# Substitutions in a minibinder against an Actinophytocola phosphohistidine phosphatase

A loop tryptophan stood out at the binding site of this phosphohistidine phosphatase from Actinophytocola, among charged side chains and stretches of accessible backbone. The binder was a helical protein of 65 residues. All structures and effects on binding were computed, and none was measured.

Target sequence: MDRILVVVRHAKSDWQHDLVDEERPLAPRGRREAPLIGPWVAANVGDLDLVVCSTAVRTRETLALSGLAAATTRFDERVYAAAYQDLMSVLDEVPDDVARTAVIGHNPGLSDLVRVLTNEPVELKTAAVAVLTWRGGWPDVWSRRASLVSHATLRG

Starting binder: QSEAEREERIRLLFRIRDLARVLTRANADPRIVERVKEKGARAPRLSIAELKALLDEFKREAERI

Here is the predicted structure of the unmutated complex.
């Protein structure tokens, strides 16, 4: 069975508040661009089985505004500011009956993950989406043999 | 303004510590991690102007997160 991983970097965040990093919200530009994500994913991927979202405010707001549709959504603190190895561990735990998963998170871990899994020199900007696929199960992320199907940076 | 300055200093140090933690968590490059840890450890000895500059430096690096 083919697996599809949709990698989403949160939309543009705001630095104008005196907040700890995890609590930083989206900037006005990010709030305008986040809604572009769901329609793009629907057109290029279709329905999702699972969304795994970082606990940071900016990722939760990105998800809430995105229109992404999934059967199940989980918020996972291991995704917050995660290195790519931690992201692979999270993906390894996805149930076998899940075919299509989105991860909403942060750089550099998300860009590193795409580069490590596909050997493509992708750098994800805010509101970027990358679609990866491989044959096998979720533990096969450790084999690092995914293909990059498509990617886009959503701008409004 | 000296009590306001002490409060400002505490806020700056808290913000710098938060970003140092995030930068060390997020980066695989040990040179970046070591540099961030070293600058964070020196922060309590810095002037307010130097703390503002350090916070700005850490914000620029964290912008990519």
């Amino acid at each position: 069975m083919d697996r599809i991983l949709v990698v989403v970097r949160h939309a543009k965040s705001d630095w104008q508040h005196d907040l700890v990093d995890e609590e930083r919200p989206l900037a006005p530009r990010g709030r305008r661009e986040a809604p572009l994500i769901g329609p793009w994913v629907a057109a290029n991927v279709g329905d999702l089985d699972l969304v795994v979202c970082s606990t940071a405010v900016r990722t939760r707001e990105t998800l809430a505004l995105s229109g992404l549709a999934a059967a199940t959504t989980r918020f996972d603190e291991r995704v917050y500011a995660a290195a790519y190895q931690d992201l692979m561990s999270v993906l390894d735990e996805v149930p076998d009956d899940v075919a299509r998963t989105a991860v909403i998170g942060h750089n550099p871990g998300l860009s590193d993950l795409v580069r490590v899994l596909t050997n493509e020199p992708v750098e994800l900007k805010t509101a970027a989406v990358a679609v990866l696929t491989w044959r096998g199960g979720w533990p096969d992320v450790w084999s690092r043999r995914a293909s990059l199907v498509s990617h886009a940076t959503l701008r409004g | 303004q000296s009590e306001a300055e002490r409060e400002e200093r505490i806020r700056l140090l808290f913000r710098i510590r938060d970003l140092a933690r995030v930068l060390t968590r997020a980066n695989a490059d040990p040179r970046i991690v070591e540099r961030v840890k070293e600058k964070g450890a020196r922060a309590p000895r810095l002037s307010i102007a130097e703390l503002k500059a350090l916070l700005d430096e850490f914000k620029r690096e964290a912008e990519r997160i």

Each trial made substitutions in the best design so far and was compared with it.

## Trial 1: D18E

D18E was predicted to impair binding severely. Binder D18, in helix 1, had rested against target V20 and hydrogen-bonded to the backbone of target D21, whereas the variant could not be placed reliably. Glutamate keeps the charge but is a methylene longer, so it may have overshot that backbone.

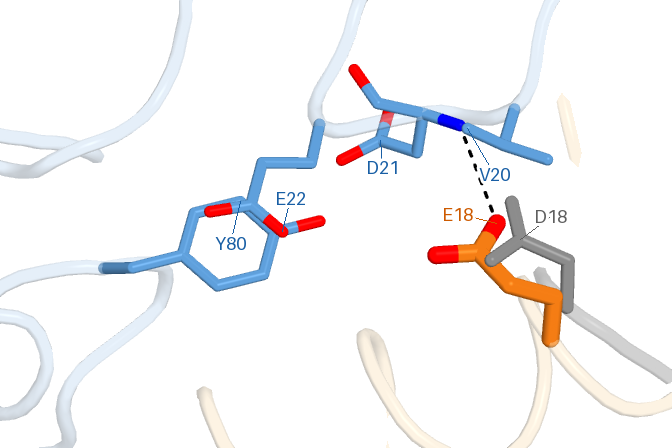
Binder D18E near target V20, D21 and Y80, with the old side chain gray, the new one orange and target residues blue. Throughout, dashed lines are the polar contacts of just the one model drawn; the description keeps to bonds found in a majority of the models.

## Trial 2: E7A/E63D

E7A/E63D came out ahead in the prediction and was kept. Binder position 7 had no lasting target contact before or after. In helix 3, E63 had only grazed target R9 and W15, while D63 lay against W15, hydrogen-bonded to it, and bonded through its backbone to R9. The shorter acid plausibly fitted better, though neither substitution was tested alone.

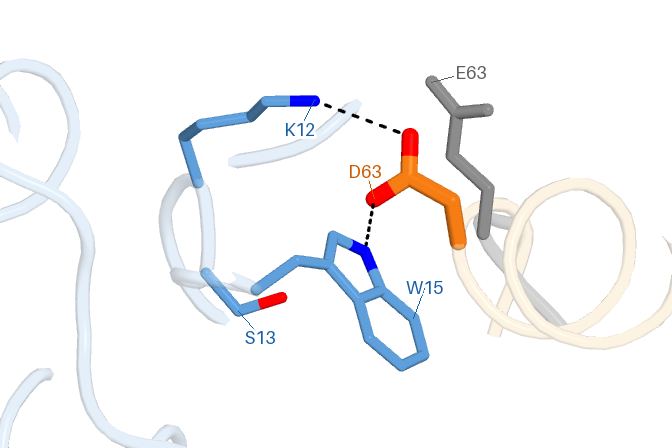
Binder E63D beside target K12, S13 and W15.

## Trial 3: R15L

R15L was predicted to destabilize the complex greatly. Binder R15, in helix 1, had formed a salt bridge with target D18, which leucine cannot do. The variant's placement was too uncertain to show what followed from that loss.

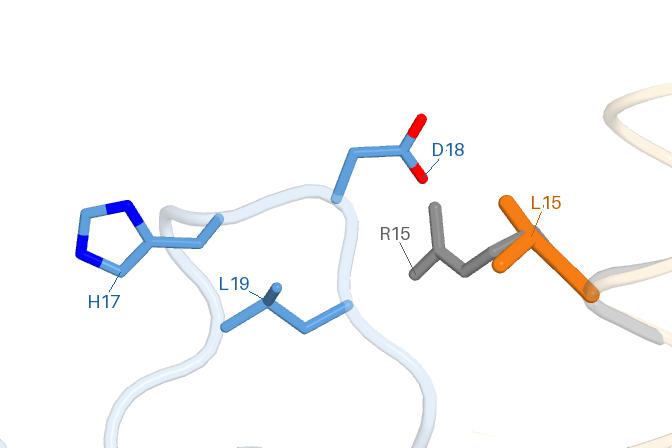
Binder R15L, overlaid on the earlier pose, near target H17, D18 and L19.

## Trial 4: R11Q/A26N

R11Q/A26N fell far behind in the prediction, with no dependable binding arrangement. In helix 1, binder R11 had paired with target D18, and binder A26 had touched target A81. Either removing the charge or putting a larger, polar group in alanine's place could have been responsible.

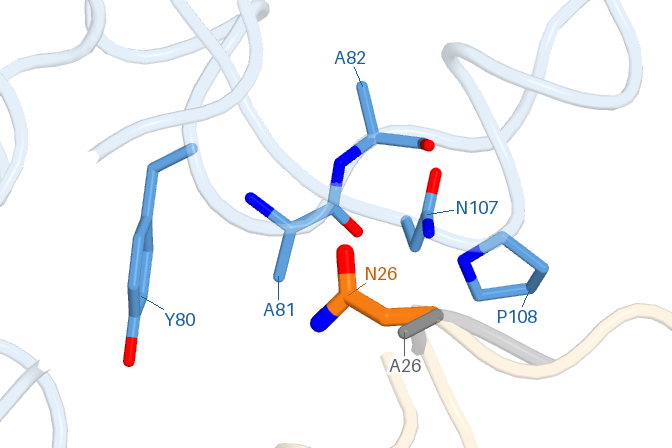
Binder A26N, overlaid on the earlier pose, near target A81, A82 and P108.

## Trial 5: A26R/N27Q

A26R/N27Q was predicted to bind worse. Where binder A26 had met only target A81, arginine also reached A82, hydrogen-bonded to the Y80 and A81 backbone, and formed a salt bridge with D86. However, binder R25 lost its bond to the target E77 backbone, and loop residue Q27 lacked N27's light touch on target P108. The new contacts may have come at the expense of a more useful one.

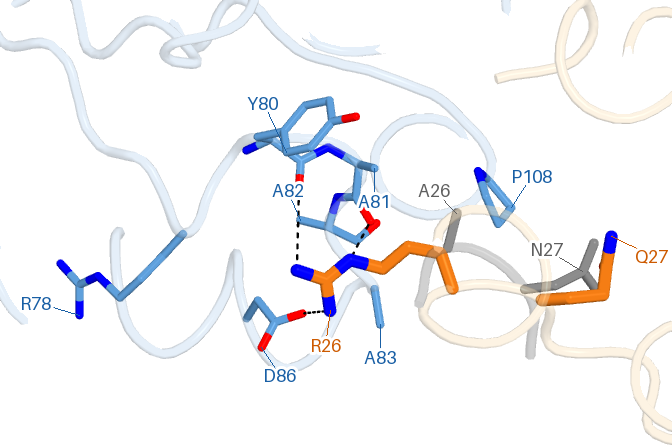
Binder A26R/N27Q near target Y80, A81, D86 and P108.

## Trial 6: K59Y

With K59Y, predicted binding was much worse. Binder K59, in helix 3, had lain against target W15, and the tyrosine variant found no convincing position. A lysine can drape over an indole ring while offering a positive charge, a combination that tyrosine lacks.

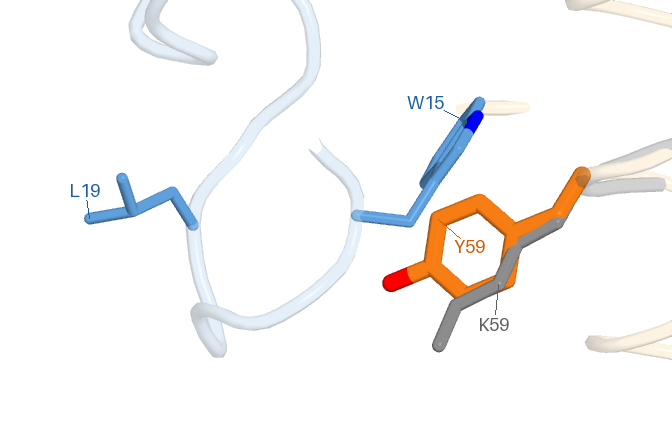
Binder K59Y, overlaid on the earlier pose, near target W15 and L19.

## Trial 7: K59L

K59L was also predicted to impair binding sharply. No reliable arrangement replaced the one with binder K59 against target W15. Since both aromatic and aliphatic replacements fared badly, lysine's charge or flexibility probably mattered.

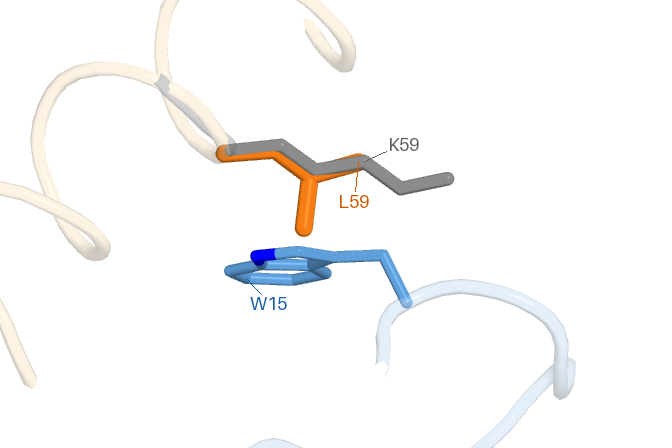
Binder K59L, overlaid on the earlier pose, beside target W15.

## Trial 8: R64K

R64K was predicted to stabilize the complex and was carried forward. Both residues, at the end of binder helix 3, hydrogen-bonded to target R9 through their backbone. The contacts therefore did not explain the gain.

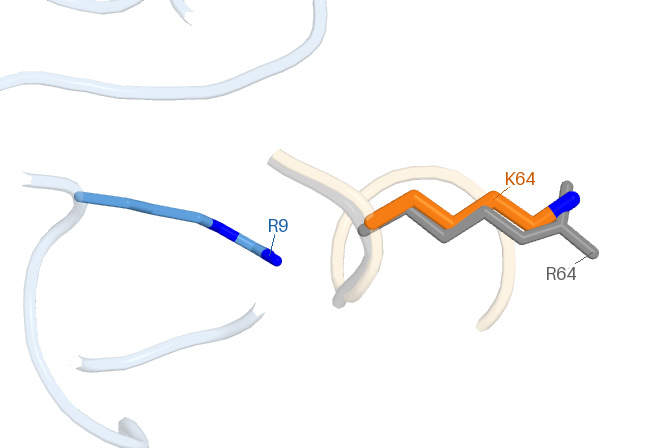
Binder R64K beside target R9.

## Trial 9: R15L

R15L, now made alongside K64, came out far behind in the prediction. Binder L15 still touched target D18 but lost arginine's salt bridge, while binder R11 gained one to the same aspartate. That replacement apparently did not compensate in this design.

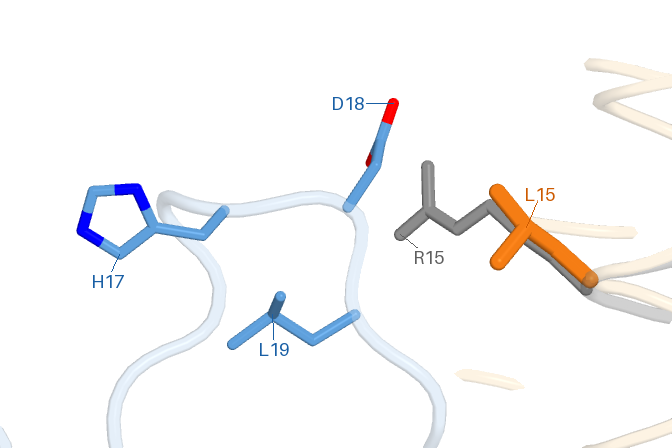
Binder R15L beside target H17, D18 and L19.

## Trial 10: L19V/I65Y

L19V/I65Y was predicted to bind far worse and could not be positioned with confidence. Binder L19, in helix 1, had contacted target W15 and D21. The terminal I65 had sat against target H106, its backbone hydrogen-bonding to H10 and the N107 backbone. Valine may have been too short, tyrosine too bulky, or both.

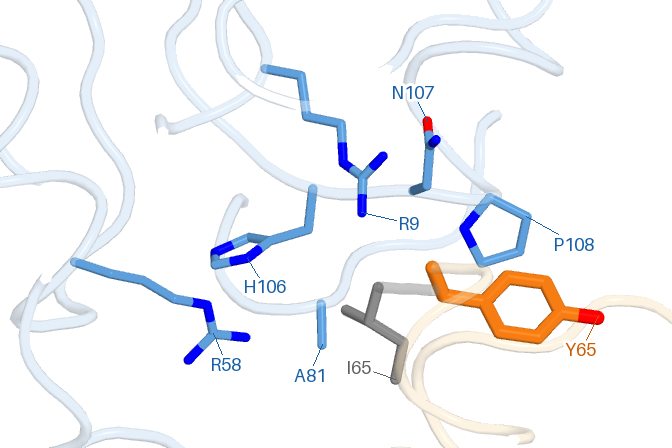
Binder I65Y, overlaid on the earlier pose, near target R9, H106 and N107.

## Trial 11: A28V

A28V was predicted to improve binding and joined the best design so far. Binder A28, in the loop after helix 1, had made no persistent contact, whereas valine brushed target A83, Q85 and D112. It may have filled a little space at the interface's edge, although such light contacts were thin evidence.

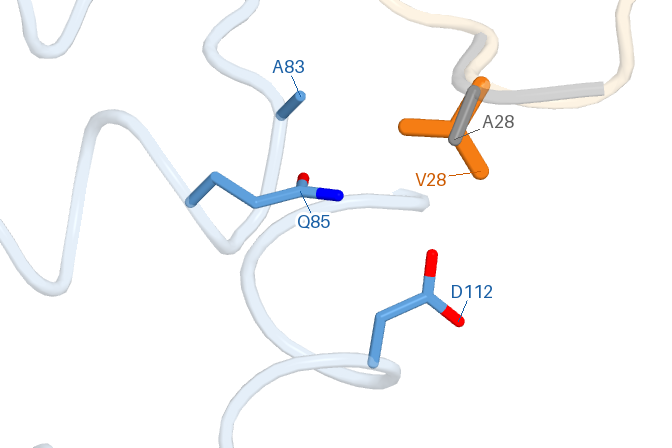
Binder A28V near target A83, Q85 and D112.

## Trial 12: A26L

The prediction put A26L far behind. Binder A26 had fitted against target A81, and the leucine variant had no trustworthy placement. Together with the asparagine and arginine variants, this isolated substitution suggested that larger side chains were hard to accommodate here.

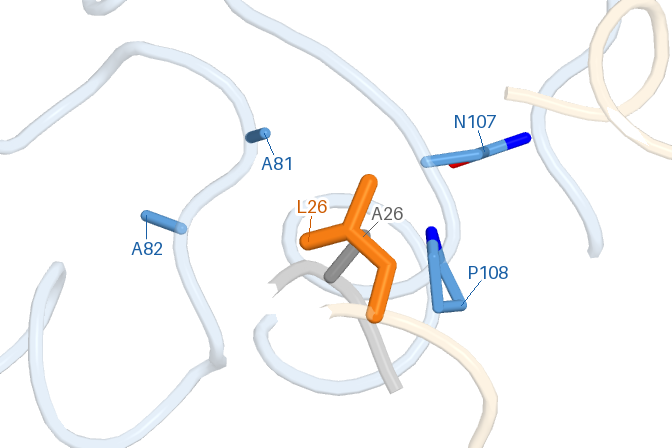
Binder A26L near target A81, A82, N107 and P108.

## Trial 13: R25H/K64R

R25H/K64R was predicted to destabilize the complex markedly, leaving its arrangement uncertain. Binder R25, in helix 1, had touched target A81 and hydrogen-bonded to the E77 and Y80 backbone, a span probably beyond histidine. K64R, at the backbone contact with target R9, also undid an earlier gain, so both could have contributed.

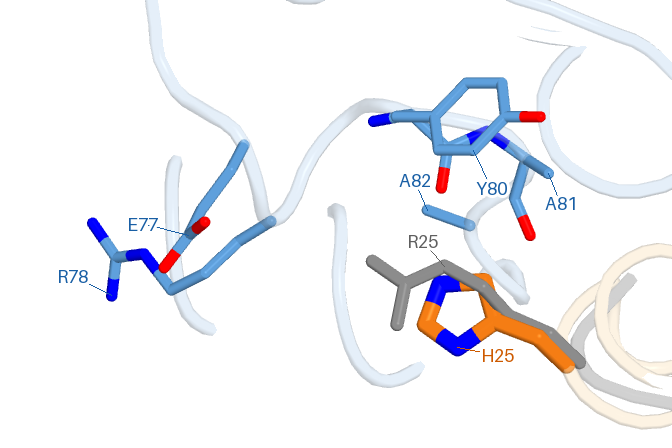
Binder R25H, overlaid on the earlier pose, near target E77, Y80 and A81.

## Trial 14: R15M/N27P

For R15M/N27P, binding was predicted to be much worse. Binder M15 kept arginine's contact with target D18 and L19 but lost the salt bridge to D18 and the hydrogen bond to the L19 backbone. Binder P27 met target A83 and P108, where N27 had had no stable partner. The lost polar bonds or a stiffened loop might explain the drop.

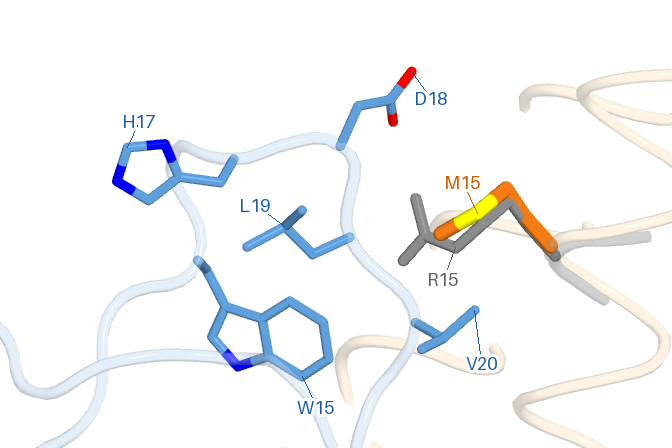
Binder R15M near target W15, D18 and L19.

## Trial 15: R25H/D63V

R25H/D63V came out well behind in the prediction, by a large margin and without a credible binding arrangement. It removed the arginine bonded to the target E77 and Y80 backbone, and the aspartate that paired with target K12 and hydrogen-bonded to W15. Both R25H variants fared badly, casting suspicion on histidine without isolating it.

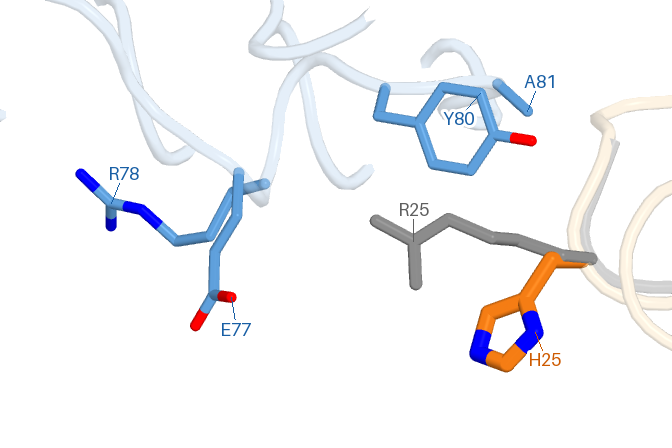
Binder R25H, overlaid on the earlier pose, near target E77, R78, Y80 and A81.

## Trial 16: R15H

R15H left predicted binding about the same and was not kept. Binder H15 still touched target D18 and L19, with a hydrogen bond to D18 replacing the salt bridge, while the bond to the L19 backbone disappeared. Arginine itself was thus apparently dispensable.

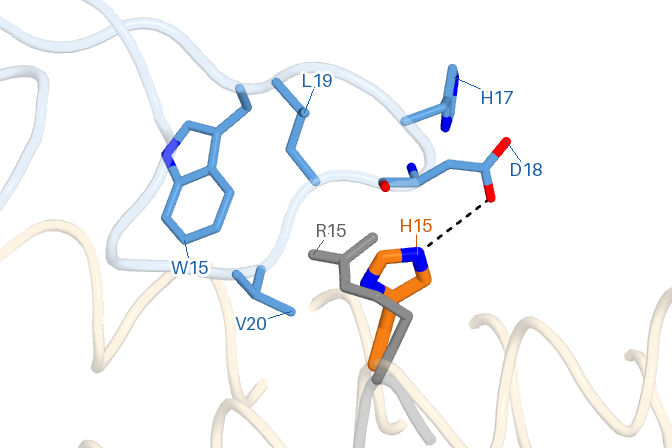
Binder R15H near target H17, D18 and L19.

## Trial 17: R15L/K39G

R15L/K39G was predicted to bind better and was kept. Binder L15 touched target D18 but gave up arginine's salt bridge and its contacts with target L19. Position 39, in binder helix 2, had no regular target contact as lysine or glycine. Meanwhile, binder K59 gained a salt bridge to target D18, which may have offset the loss. This design differed from trial 9 by both A28V and K39G, so the reversal could not be assigned to either.

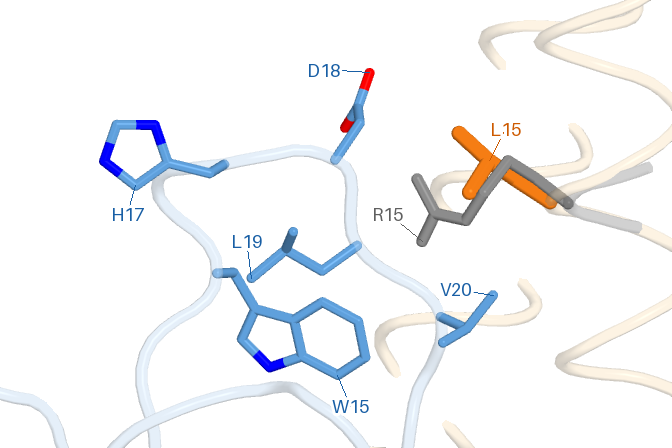
Binder R15L near target W15, D18 and L19.

## The resulting design

The best design overall carried E7A/R15L/A28V/K39G/E63D/R64K. It was predicted to bind far better than the starting binder, with a confidently modelled interface.

Final binder: QSEAERAERIRLLFLIRDLARVLTRANVDPRIVERVKEGGARAPRLSIAELKALLDEFKREADKI

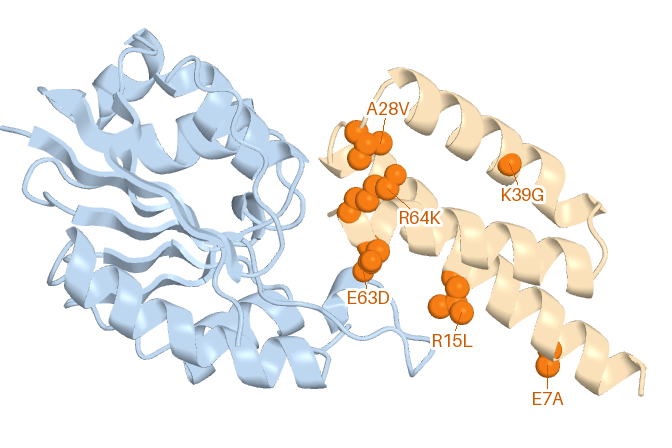
The final complex, with the target pale blue, the binder pale orange and substituted side chains as orange spheres.

## What the target wanted from a binder

The predictions favored surrounding target W15 with binder L19, K59, A62 and D63. Lysine was preferred to tyrosine or leucine at 59, and the short acid at 63 could engage both W15 and target K12. Target D18 was best given positive partners, finally binder R11 and K59. Binder position 15 depended on context: histidine matched arginine, while leucine came out ahead only with V28 and G39 present.

Along helix 1, the favored designs kept F14 against target V20, V22 against target D21, and aspartate rather than glutamate at 18. They also retained a long arginine at 25 for the target E77 and Y80 backbone, and a small alanine at 26 against target A81. Valine suited loop position 28, finally resting against target P108. At the C terminus, K64 and I65 offered backbone hydrogen bonds to target R9, H10 and N107, with the isoleucine against H106.

The predictions argued against lengthening binder residue 18, enlarging 26 or making 59 hydrophobic. They also disfavored R11Q, L19V, R25H, D63V and I65Y, although these were tested only in pairs.